# A nanobody against the chaperone NapD

The site on the chaperone NapD from Endozoicomonas montiporae poses a problem of mixed chemistry. Its strands display greasy side chains among polar and charged ones, and a helix runs nearby. A binder has to cover such a surface while compensating the polar groups that it takes away from water.

Target sequence: MKHSTIDPVNDKAFTIAGLVVHTLPGCSASVADTLNGFAGVEVHQADPTGKLVVTVEEQAGEKTMIDTISRINQTQGVMSAALVYSHQGTED

Starting nanobody sequence: QVQLQESGGGLVQPGGSLRLSCAASGRTSGIRSMSWFRQAPGKEREFVATALVKYGFTFYADSVQGRFTVSRDNAKNTVYLQMNSLKPEDTAVYYCAIYKAVSDYSLEDYWGQGTQVTVSS

Folding the sequences together gives this model.
């Protein structure tokens, strides 16, 4: 949907995105180590063929998701990062 | 050391369904994801589906999206793959894999021996 519902009154909401990241050949382990060091980023799977499954979490009140995904895309060894899943939840 | 035991493979007609299971045993602490891969004859092993432990999110290859569902039983360290609307192109050996954190930055993978799925009329 190009047009989504906004929940502006929930300051405790957080957002988590699931990404599939593809790396240059031979780079998956080094890219995984780098991405695990980014705030809000966790690598859950690092396929030797260059496929990573990564989550990006944005805390309530923060607007860091787009910047973090952009940073992942610009990381040395990353060919692409595709958003596959997103979810907005609450801490409670 | 982690041991993986797959089950549920078999022969099925096009349009049919199968449910695969994979139980992890041994040193299972630190598992971050439980996944399914498959390998057809003469082809490279390809990703099918993953279930994340921490967030409960699931990820699928484009070729199976909408037809396959991956799920976990948290209490049993078991991952399942419900395969519906099966096609001859789904014929492959299906492998269970887990990815386990062994340090802050290090993941190890463990693989099952595979279970054959054959879709044929």

Every structure and binding effect described here was predicted by computation, not measured. Residues are numbered sequentially along each chain rather than by an antibody scheme, and they belong to the binder unless marked as the target's. Each step edited the parent sequence, meaning the best design up to that point.

## CDR2 and the target's strands

Step 1 changed Leu52 to Trp and Phe57 to Leu. Leu52 had rested on target His44 and Val53, and Phe57 on target Ile16, Tyr85 and His87. In predicted binding, the advantage went to the parent sequence. The variant had no reliable pose. An indole may have been too bulky at position 52, although either edit could have been responsible.

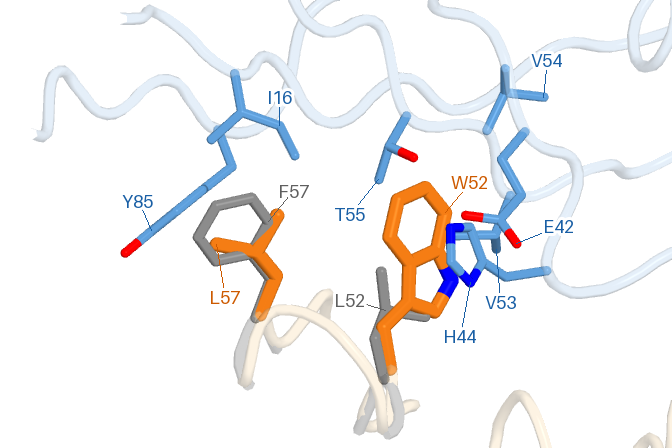
Leu52 to Trp and Phe57 to Leu near target Ile16, His44, Val53 and Tyr85, with old side chains gray, new ones orange and target residues blue. Throughout, dashed lines are the polar contacts of just the one model drawn; the text counts only contacts that most of the models share.

Step 2 changed Tyr55 to Phe and Phe57 to Arg. Tyr55 had lain against target Ile16, His44 and Thr55 and hydrogen-bonded to target Glu57, beside the ring of Phe57. Given these edits, the variant was expected to fall short of the parent sequence in binding. Its placement was uncertain, but a charge beside target Ile16 was a plausible liability.

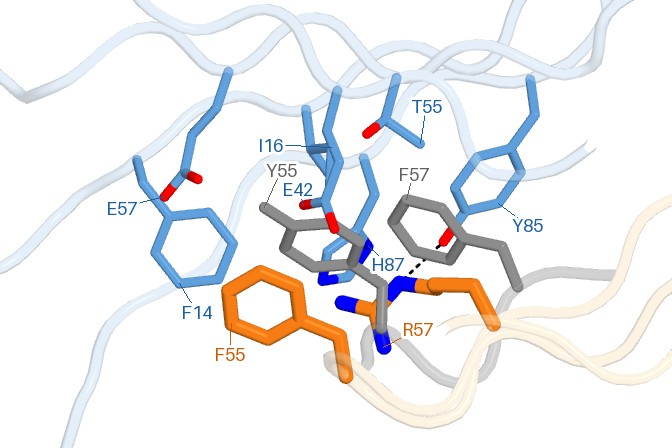
Tyr55 to Phe and Phe57 to Arg near target Ile16, Glu57 and Tyr85.

Step 3 changed Tyr55 to Asp and Tyr99 to Thr, replacing the ring by target Ile16 and a CDR3 ring that touched target Gln45. In silico, affinity declined relative to the parent sequence. No dependable complex emerged. Both edits removed aromatic surface, and Asp55 may also have been repelled by target Glu57.

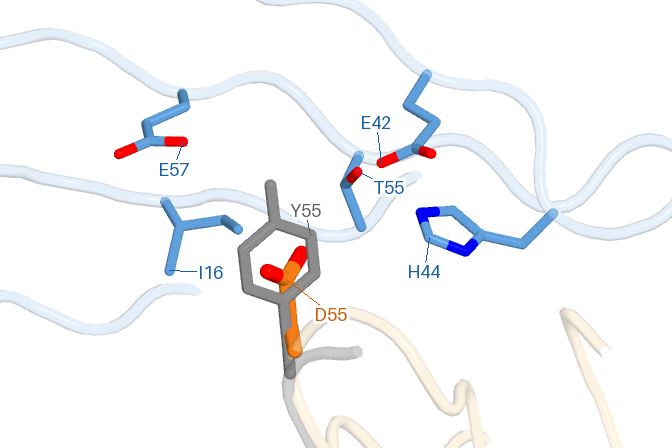
Tyr55 to Asp near target Ile16, His44, Thr55 and Glu57.

Step 4 changed Tyr55 to Trp and Phe57 to Met, the two residues that shared target Ile16. As modeled, the pair appeared to enhance binding, and both edits were carried forward. Trp55 met target Phe14, Ile16, Thr55 and Glu57, without the old hydrogen bond. Met57 lay across target Ile16, Gly18, Thr55 and Tyr85. A broad ring and a flexible neighbor probably covered this largely hydrophobic patch better, though their contributions could not be separated.

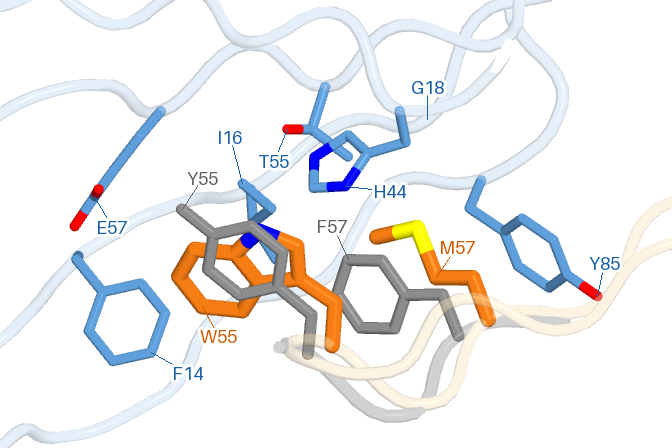
Tyr55 to Trp and Phe57 to Met near target Phe14, Ile16, Gly18 and Tyr85.

## CDR3 and the target's helix

Step 5 changed Tyr105 to Arg, where the tyrosine had leaned on target Asp33 and Asn36. With this edit engineered in, the target was predicted to find the nanobody a tighter partner, so Arg105 was kept. It retained both contacts, formed a salt bridge with target Asp33 and gained a backbone hydrogen bond with target Asn36. The likely benefit was a long side chain that could still pack while answering the helix's negative charge.

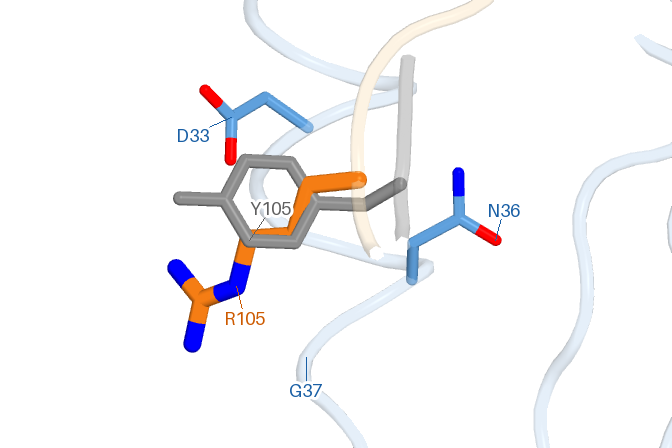
Tyr105 to Arg beside target Asp33, Asn36 and Gly37.

## Around target His44 and Gln45

Step 6 changed Tyr99 to Arg. By then, the ring covered target Gln45, Ala46 and Asp47. Built from the new parent sequence, this variant was predicted to be much the weaker binder. It had no convincing pose. The nearby aspartate was not enough to make arginine useful, perhaps because this spot needed a flat packing surface more than a countercharge.

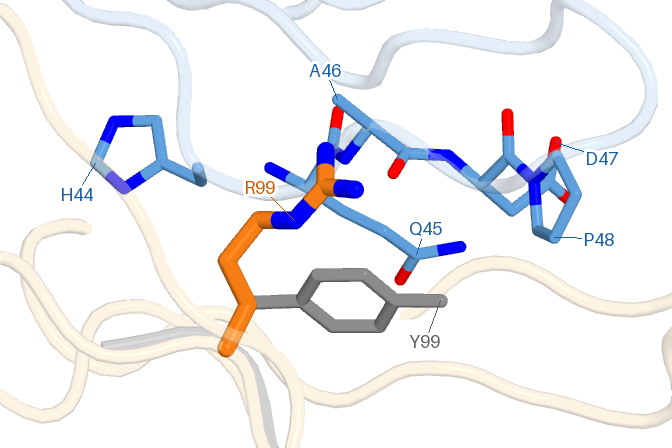
Tyr99 to Arg near target Gln45, Ala46 and Asp47.

Step 7 changed Leu52 to Arg, at the contact with target His44 and Val53. Between variant and parent sequence, predicted binding favored the parent by a wide margin. The variant could not be placed with confidence. A long, charged side chain was probably hard to bury against valine.

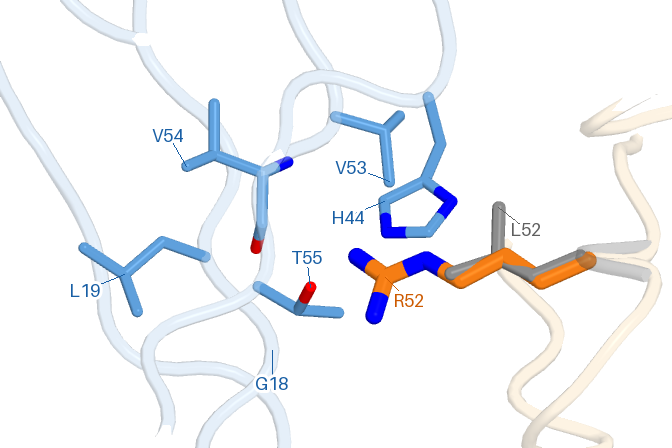
Leu52 to Arg near target His44 and Val53.

Step 8 changed Ser33 to Arg and Ser35 to Asn in CDR1. Ser33 had hydrogen-bonded to the backbone of target His44, and Ser35 to target Gln45. Given these edits, binding was expected to fall far below that of the parent sequence. No trustworthy pose resulted. Both replacements could form hydrogen bonds, but one or both may have been too long for such a close approach.

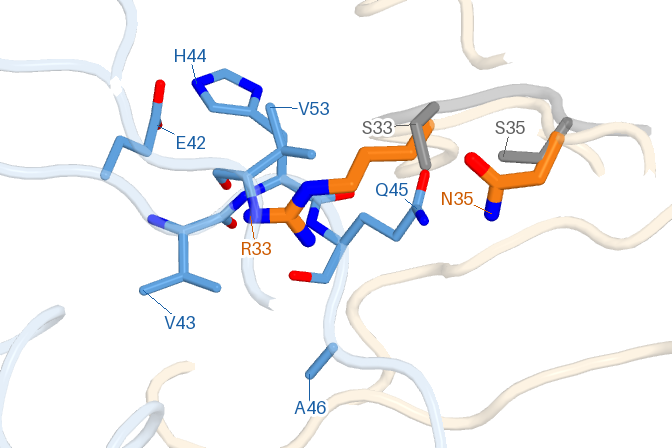
Ser33 to Arg and Ser35 to Asn near target His44 and Gln45.

Step 9 changed Tyr99 to Phe and Ser106 to Thr. Tyr99 still covered target Gln45, Ala46 and Asp47, while Ser106 had no persistent contact. In silico, affinity improved greatly, and both edits entered the parent sequence. Phe99 kept the same partners, and Thr106 grazed target Asp33. Elsewhere, Trp111 gained a contact with target Pro48, and Trp55 left target Thr55. Shedding a hydroxyl may have eased burial of the ring, or threonine may have steadied the loop; neither edit was tested alone.

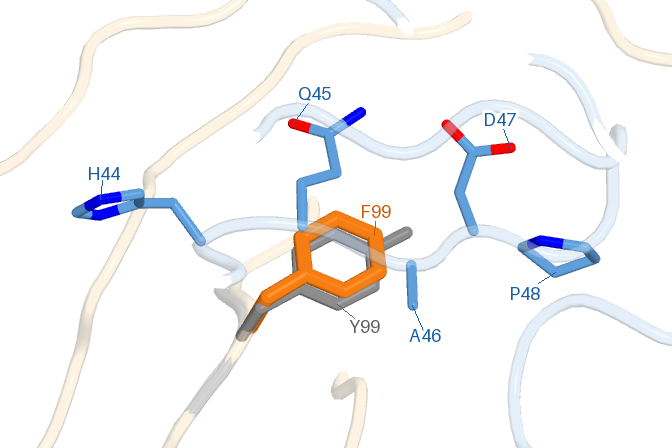
Tyr99 to Phe near target Gln45, Ala46, Asp47 and Pro48.

Step 10 changed Leu52 to Asp, again at target His44 and Val53. The modeled edit appeared to impair binding severely. The nanobody adopted a different pose, with Asp52 against target Leu24. Since charges of both signs had fared badly here, the original site probably called for a nonpolar side chain.

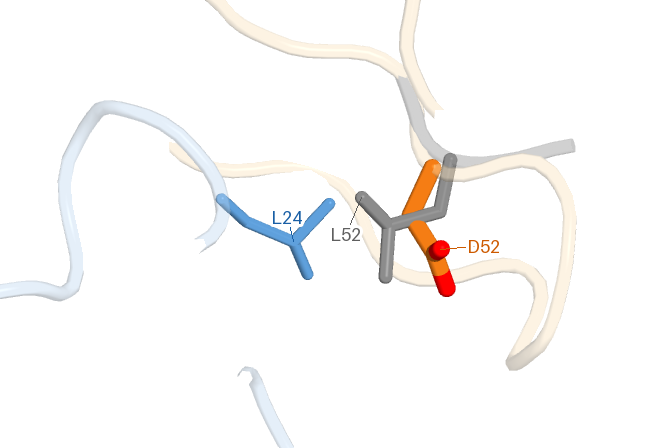
Leu52 to Asp, shown with target Leu24.

## The loop beside target Asp33

Step 11 changed Asp104 to Leu and Arg105 to Tyr. Asp104 had only brushed target Asn36, whereas Arg105 lay along target Asp33, Asn36 and Gly37. With both edits, the target was predicted to find the nanobody a looser partner. Leu104 remained peripheral, and Tyr105 preserved the packing and the backbone hydrogen bond but not the salt bridge. Together with step 5, this suggested that the charge pair mattered, though Leu104 may have contributed.

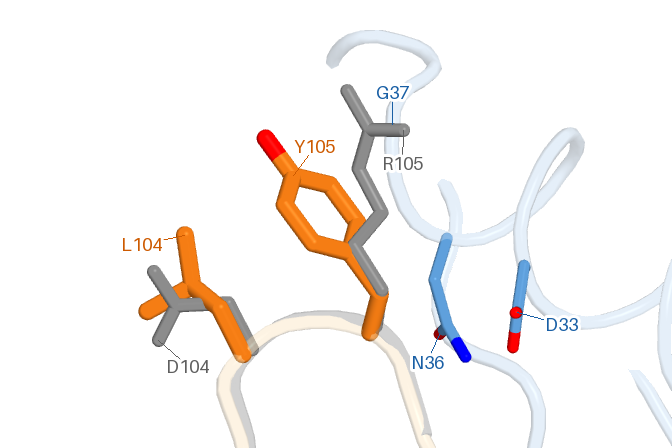
Asp104 to Leu and Arg105 to Tyr beside target Asp33, Asn36 and Gly37.

Step 12 changed Thr106 to Asp, at a position in only light contact with target Asp33. The resulting variant was predicted to be a weaker binder than the parent sequence. Asp106 put its negative charge close to target Asp33, and Arg105 lost touch with target Gly37. Repulsion apparently outweighed a new hydrogen bond from Ser33 to target Gln45 and the return of Trp55 to target Thr55.

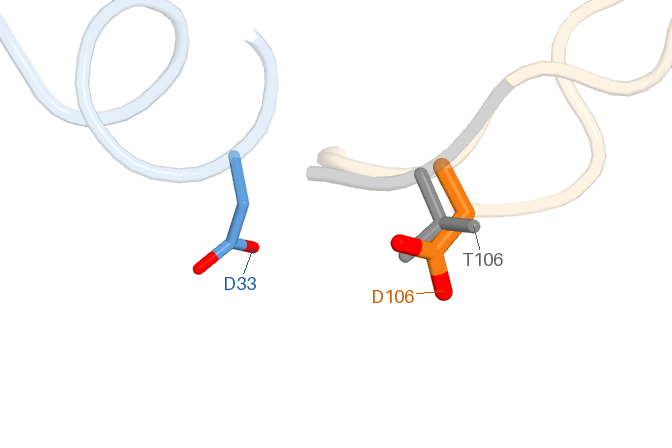
Thr106 to Asp beside target Asp33.

## Across the strand surface

Step 13 changed Ser35 to Gly and Phe99 to Met. Both had engaged target Gln45, the serine by a hydrogen bond and the ring by packing. In predicted binding, the parent sequence held a large advantage. The variant's pose was unresolved, possibly because that glutamine lost a polar partner and a rigid cover together.

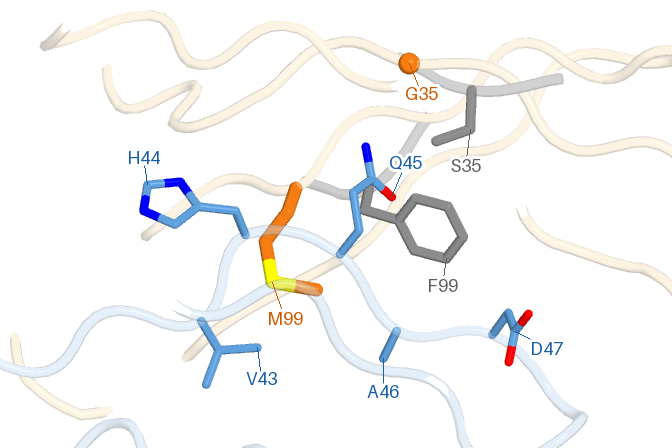
Ser35 to Gly and Phe99 to Met near target Gln45, Ala46 and Asp47.

Step 14 changed Phe59 to Ser. This CDR2 ring had spanned target Gly18, Val20, Val53 and Val84. Given the edit, the variant was expected to bind far less well than the parent sequence. No credible pose was found. Glycine, lacking a side chain, leaves room among the valines for a ring, and a small polar serine presumably could not fill it.

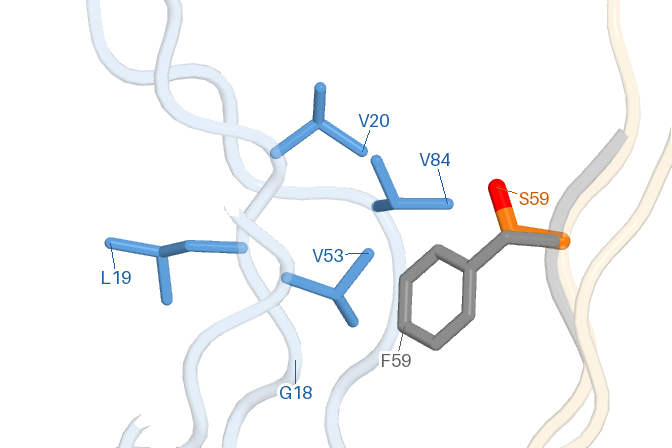
Phe59 to Ser near target Gly18, Val20, Val53 and Val84.

Step 15 changed Ser33 to Thr and Thr50 to Val. Ser33 had bonded to the backbone of target His44, and Thr50 to target Gln45. In silico, affinity declined steeply relative to the parent sequence. Thr33 bonded to target Gln45 instead, while Val50, having no hydroxyl, merely skimmed target Gln45 and Val53. Arg32 and Arg105 lost their hydrogen bonds with target Asn36, and Arg105 its packing on target Asp33. Small changes at the center thus seemed to spread as far as the helix.

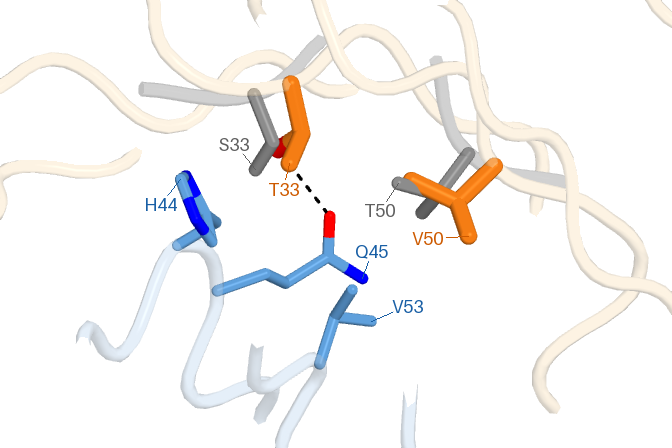
Ser33 to Thr and Thr50 to Val near target His44, Gln45 and Val53.

Step 16 changed Met57 to Val and Thr106 to Asn. Met57 had reached target Ile16, Gly18, Thr55 and Tyr85, while Thr106 sat at the fringe of target Asp33. As modeled, these edits appeared to impair binding heavily. Val57 retained only target Tyr85, and Asn106 made no lasting contact. Leu52 also came away from target Val53, and Phe59 from target Val20. Valine was probably too short, although the second edit left that uncertain.

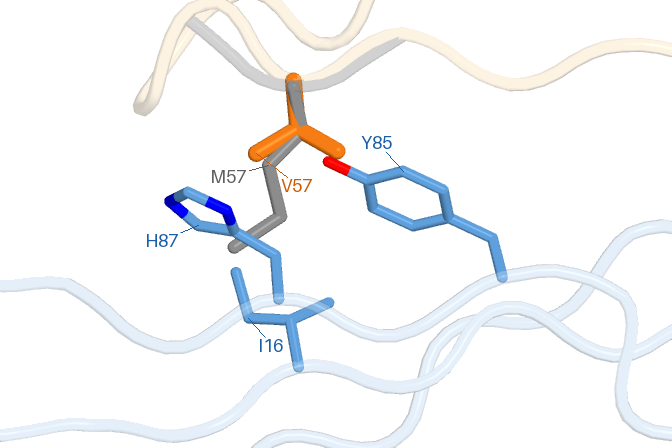
Met57 to Val near target Ile16, Tyr85 and His87.

## CDR3 along the Gln45 strand

Step 17 changed Phe99 to Tyr and Leu107 to Gln. Phe99 had covered target Gln45, Ala46 and Asp47, and Leu107 had rested on target Val43 and Gln45. With these edits in place, the target was predicted to find the nanobody a much looser partner. The complex could not be modeled reliably. Each edit added a polar group that may have been costly to bury.

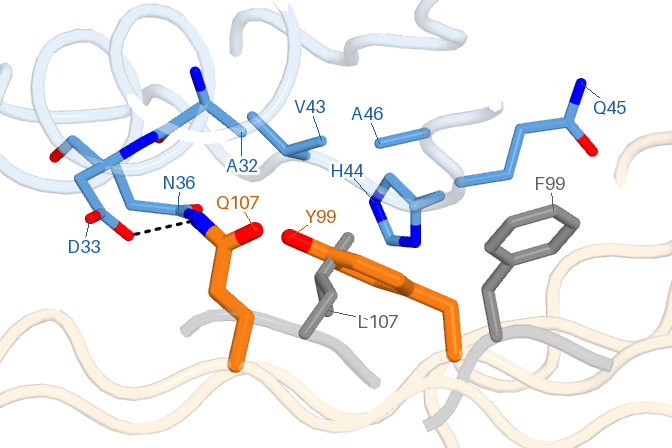
Phe99 to Tyr and Leu107 to Gln near target Val43, Gln45 and Ala46.

Step 18 changed Phe99 to Tyr and Asp109 to Glu, pairing the same ring edit with one at a residue that scarcely reached target Pro48. This variant of the parent sequence was predicted to be by far the weaker binder. Tyr99 touched target Gln45 and Asp47 but not Ala46, Glu109 stayed marginal, and Trp111 lost the contact with target Pro48 gained in step 9. This pointed toward the hydroxyl as a burden, without clearing Glu109.

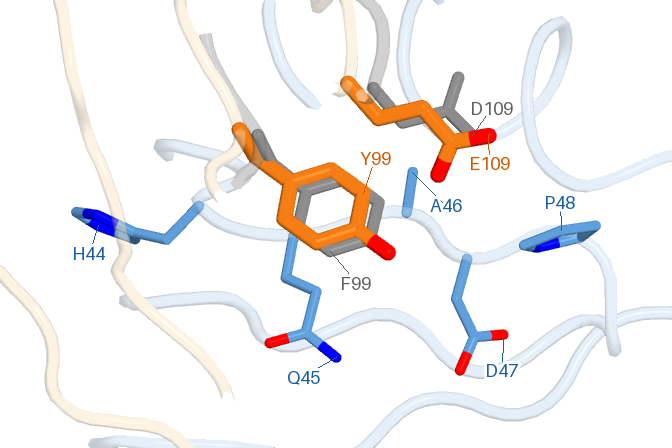
Phe99 to Tyr and Asp109 to Glu near target Gln45, Asp47 and Pro48.

Step 19 changed Leu107 to Tyr, at the contact with target Val43 and Gln45. Predicted binding strongly favored the parent sequence over the variant. No firm pose emerged. As with glutamine, the replacement brought in a polar group, and this one added bulk too, so a compact hydrocarbon seemed the better fit.

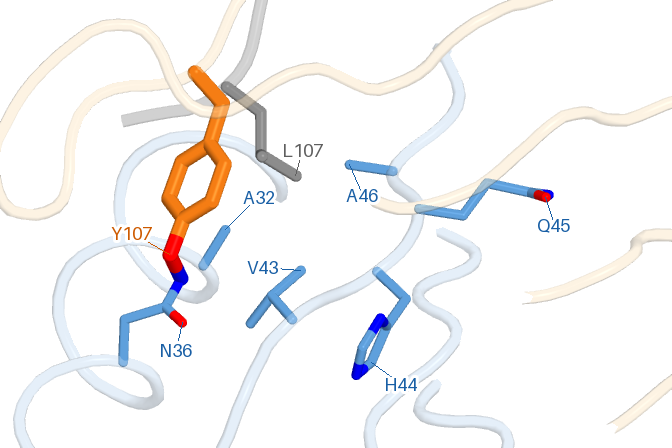
Leu107 to Tyr near target Asn36, Val43 and Gln45.

## The whole interface

The best design overall came from step 9 and carried Trp55, Met57, Phe99, Arg105 and Thr106. It was predicted to bind far better than the starting nanobody, with a confidently modeled interface.

Final sequence: QVQLQESGGGLVQPGGSLRLSCAASGRTSGIRSMSWFRQAPGKEREFVATALVKWGMTFYADSVQGRFTVSRDNAKNTVYLQMNSLKPEDTAVYYCAIFKAVSDRTLEDYWGQGTQVTVSS

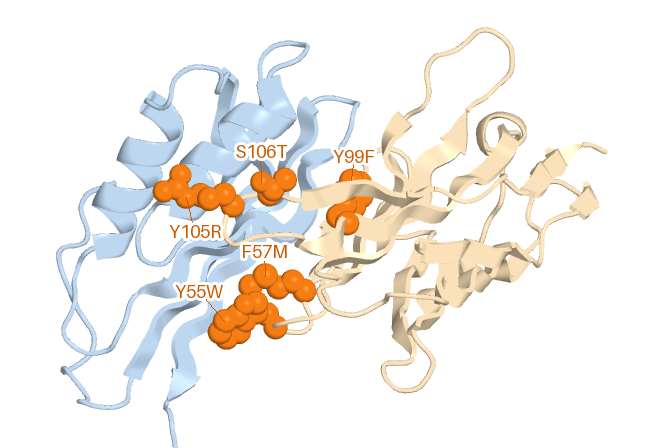
The final complex, with the target pale blue, the binder pale orange and side chains that differ from the start as orange spheres.

The predictions favored hydrophobic cover from CDR2: leucine at 52 against target His44 and Val53, phenylalanine at 59 over target Gly18 and its neighboring valines, and tryptophan at 55 paired with methionine at 57 around target Ile16. Near target His44 and Gln45, they favored the small hydroxyl side chains of Ser33, Ser35 and Thr50, flanked by nonpolar Phe99 and Leu107. Evidence for those hydroxyls, and for Phe over Tyr at 99, came only from paired edits.

Positive charge was favored where Arg105 could pair with target Asp33. Arg32 and Lys54 also formed modeled salt bridges with target Glu42, but neither was varied. The predictions argued against either charge at 52, arginine at 99, a small polar residue at 59, tyrosine at 107, and an acid at 106 beside the target's own Asp33.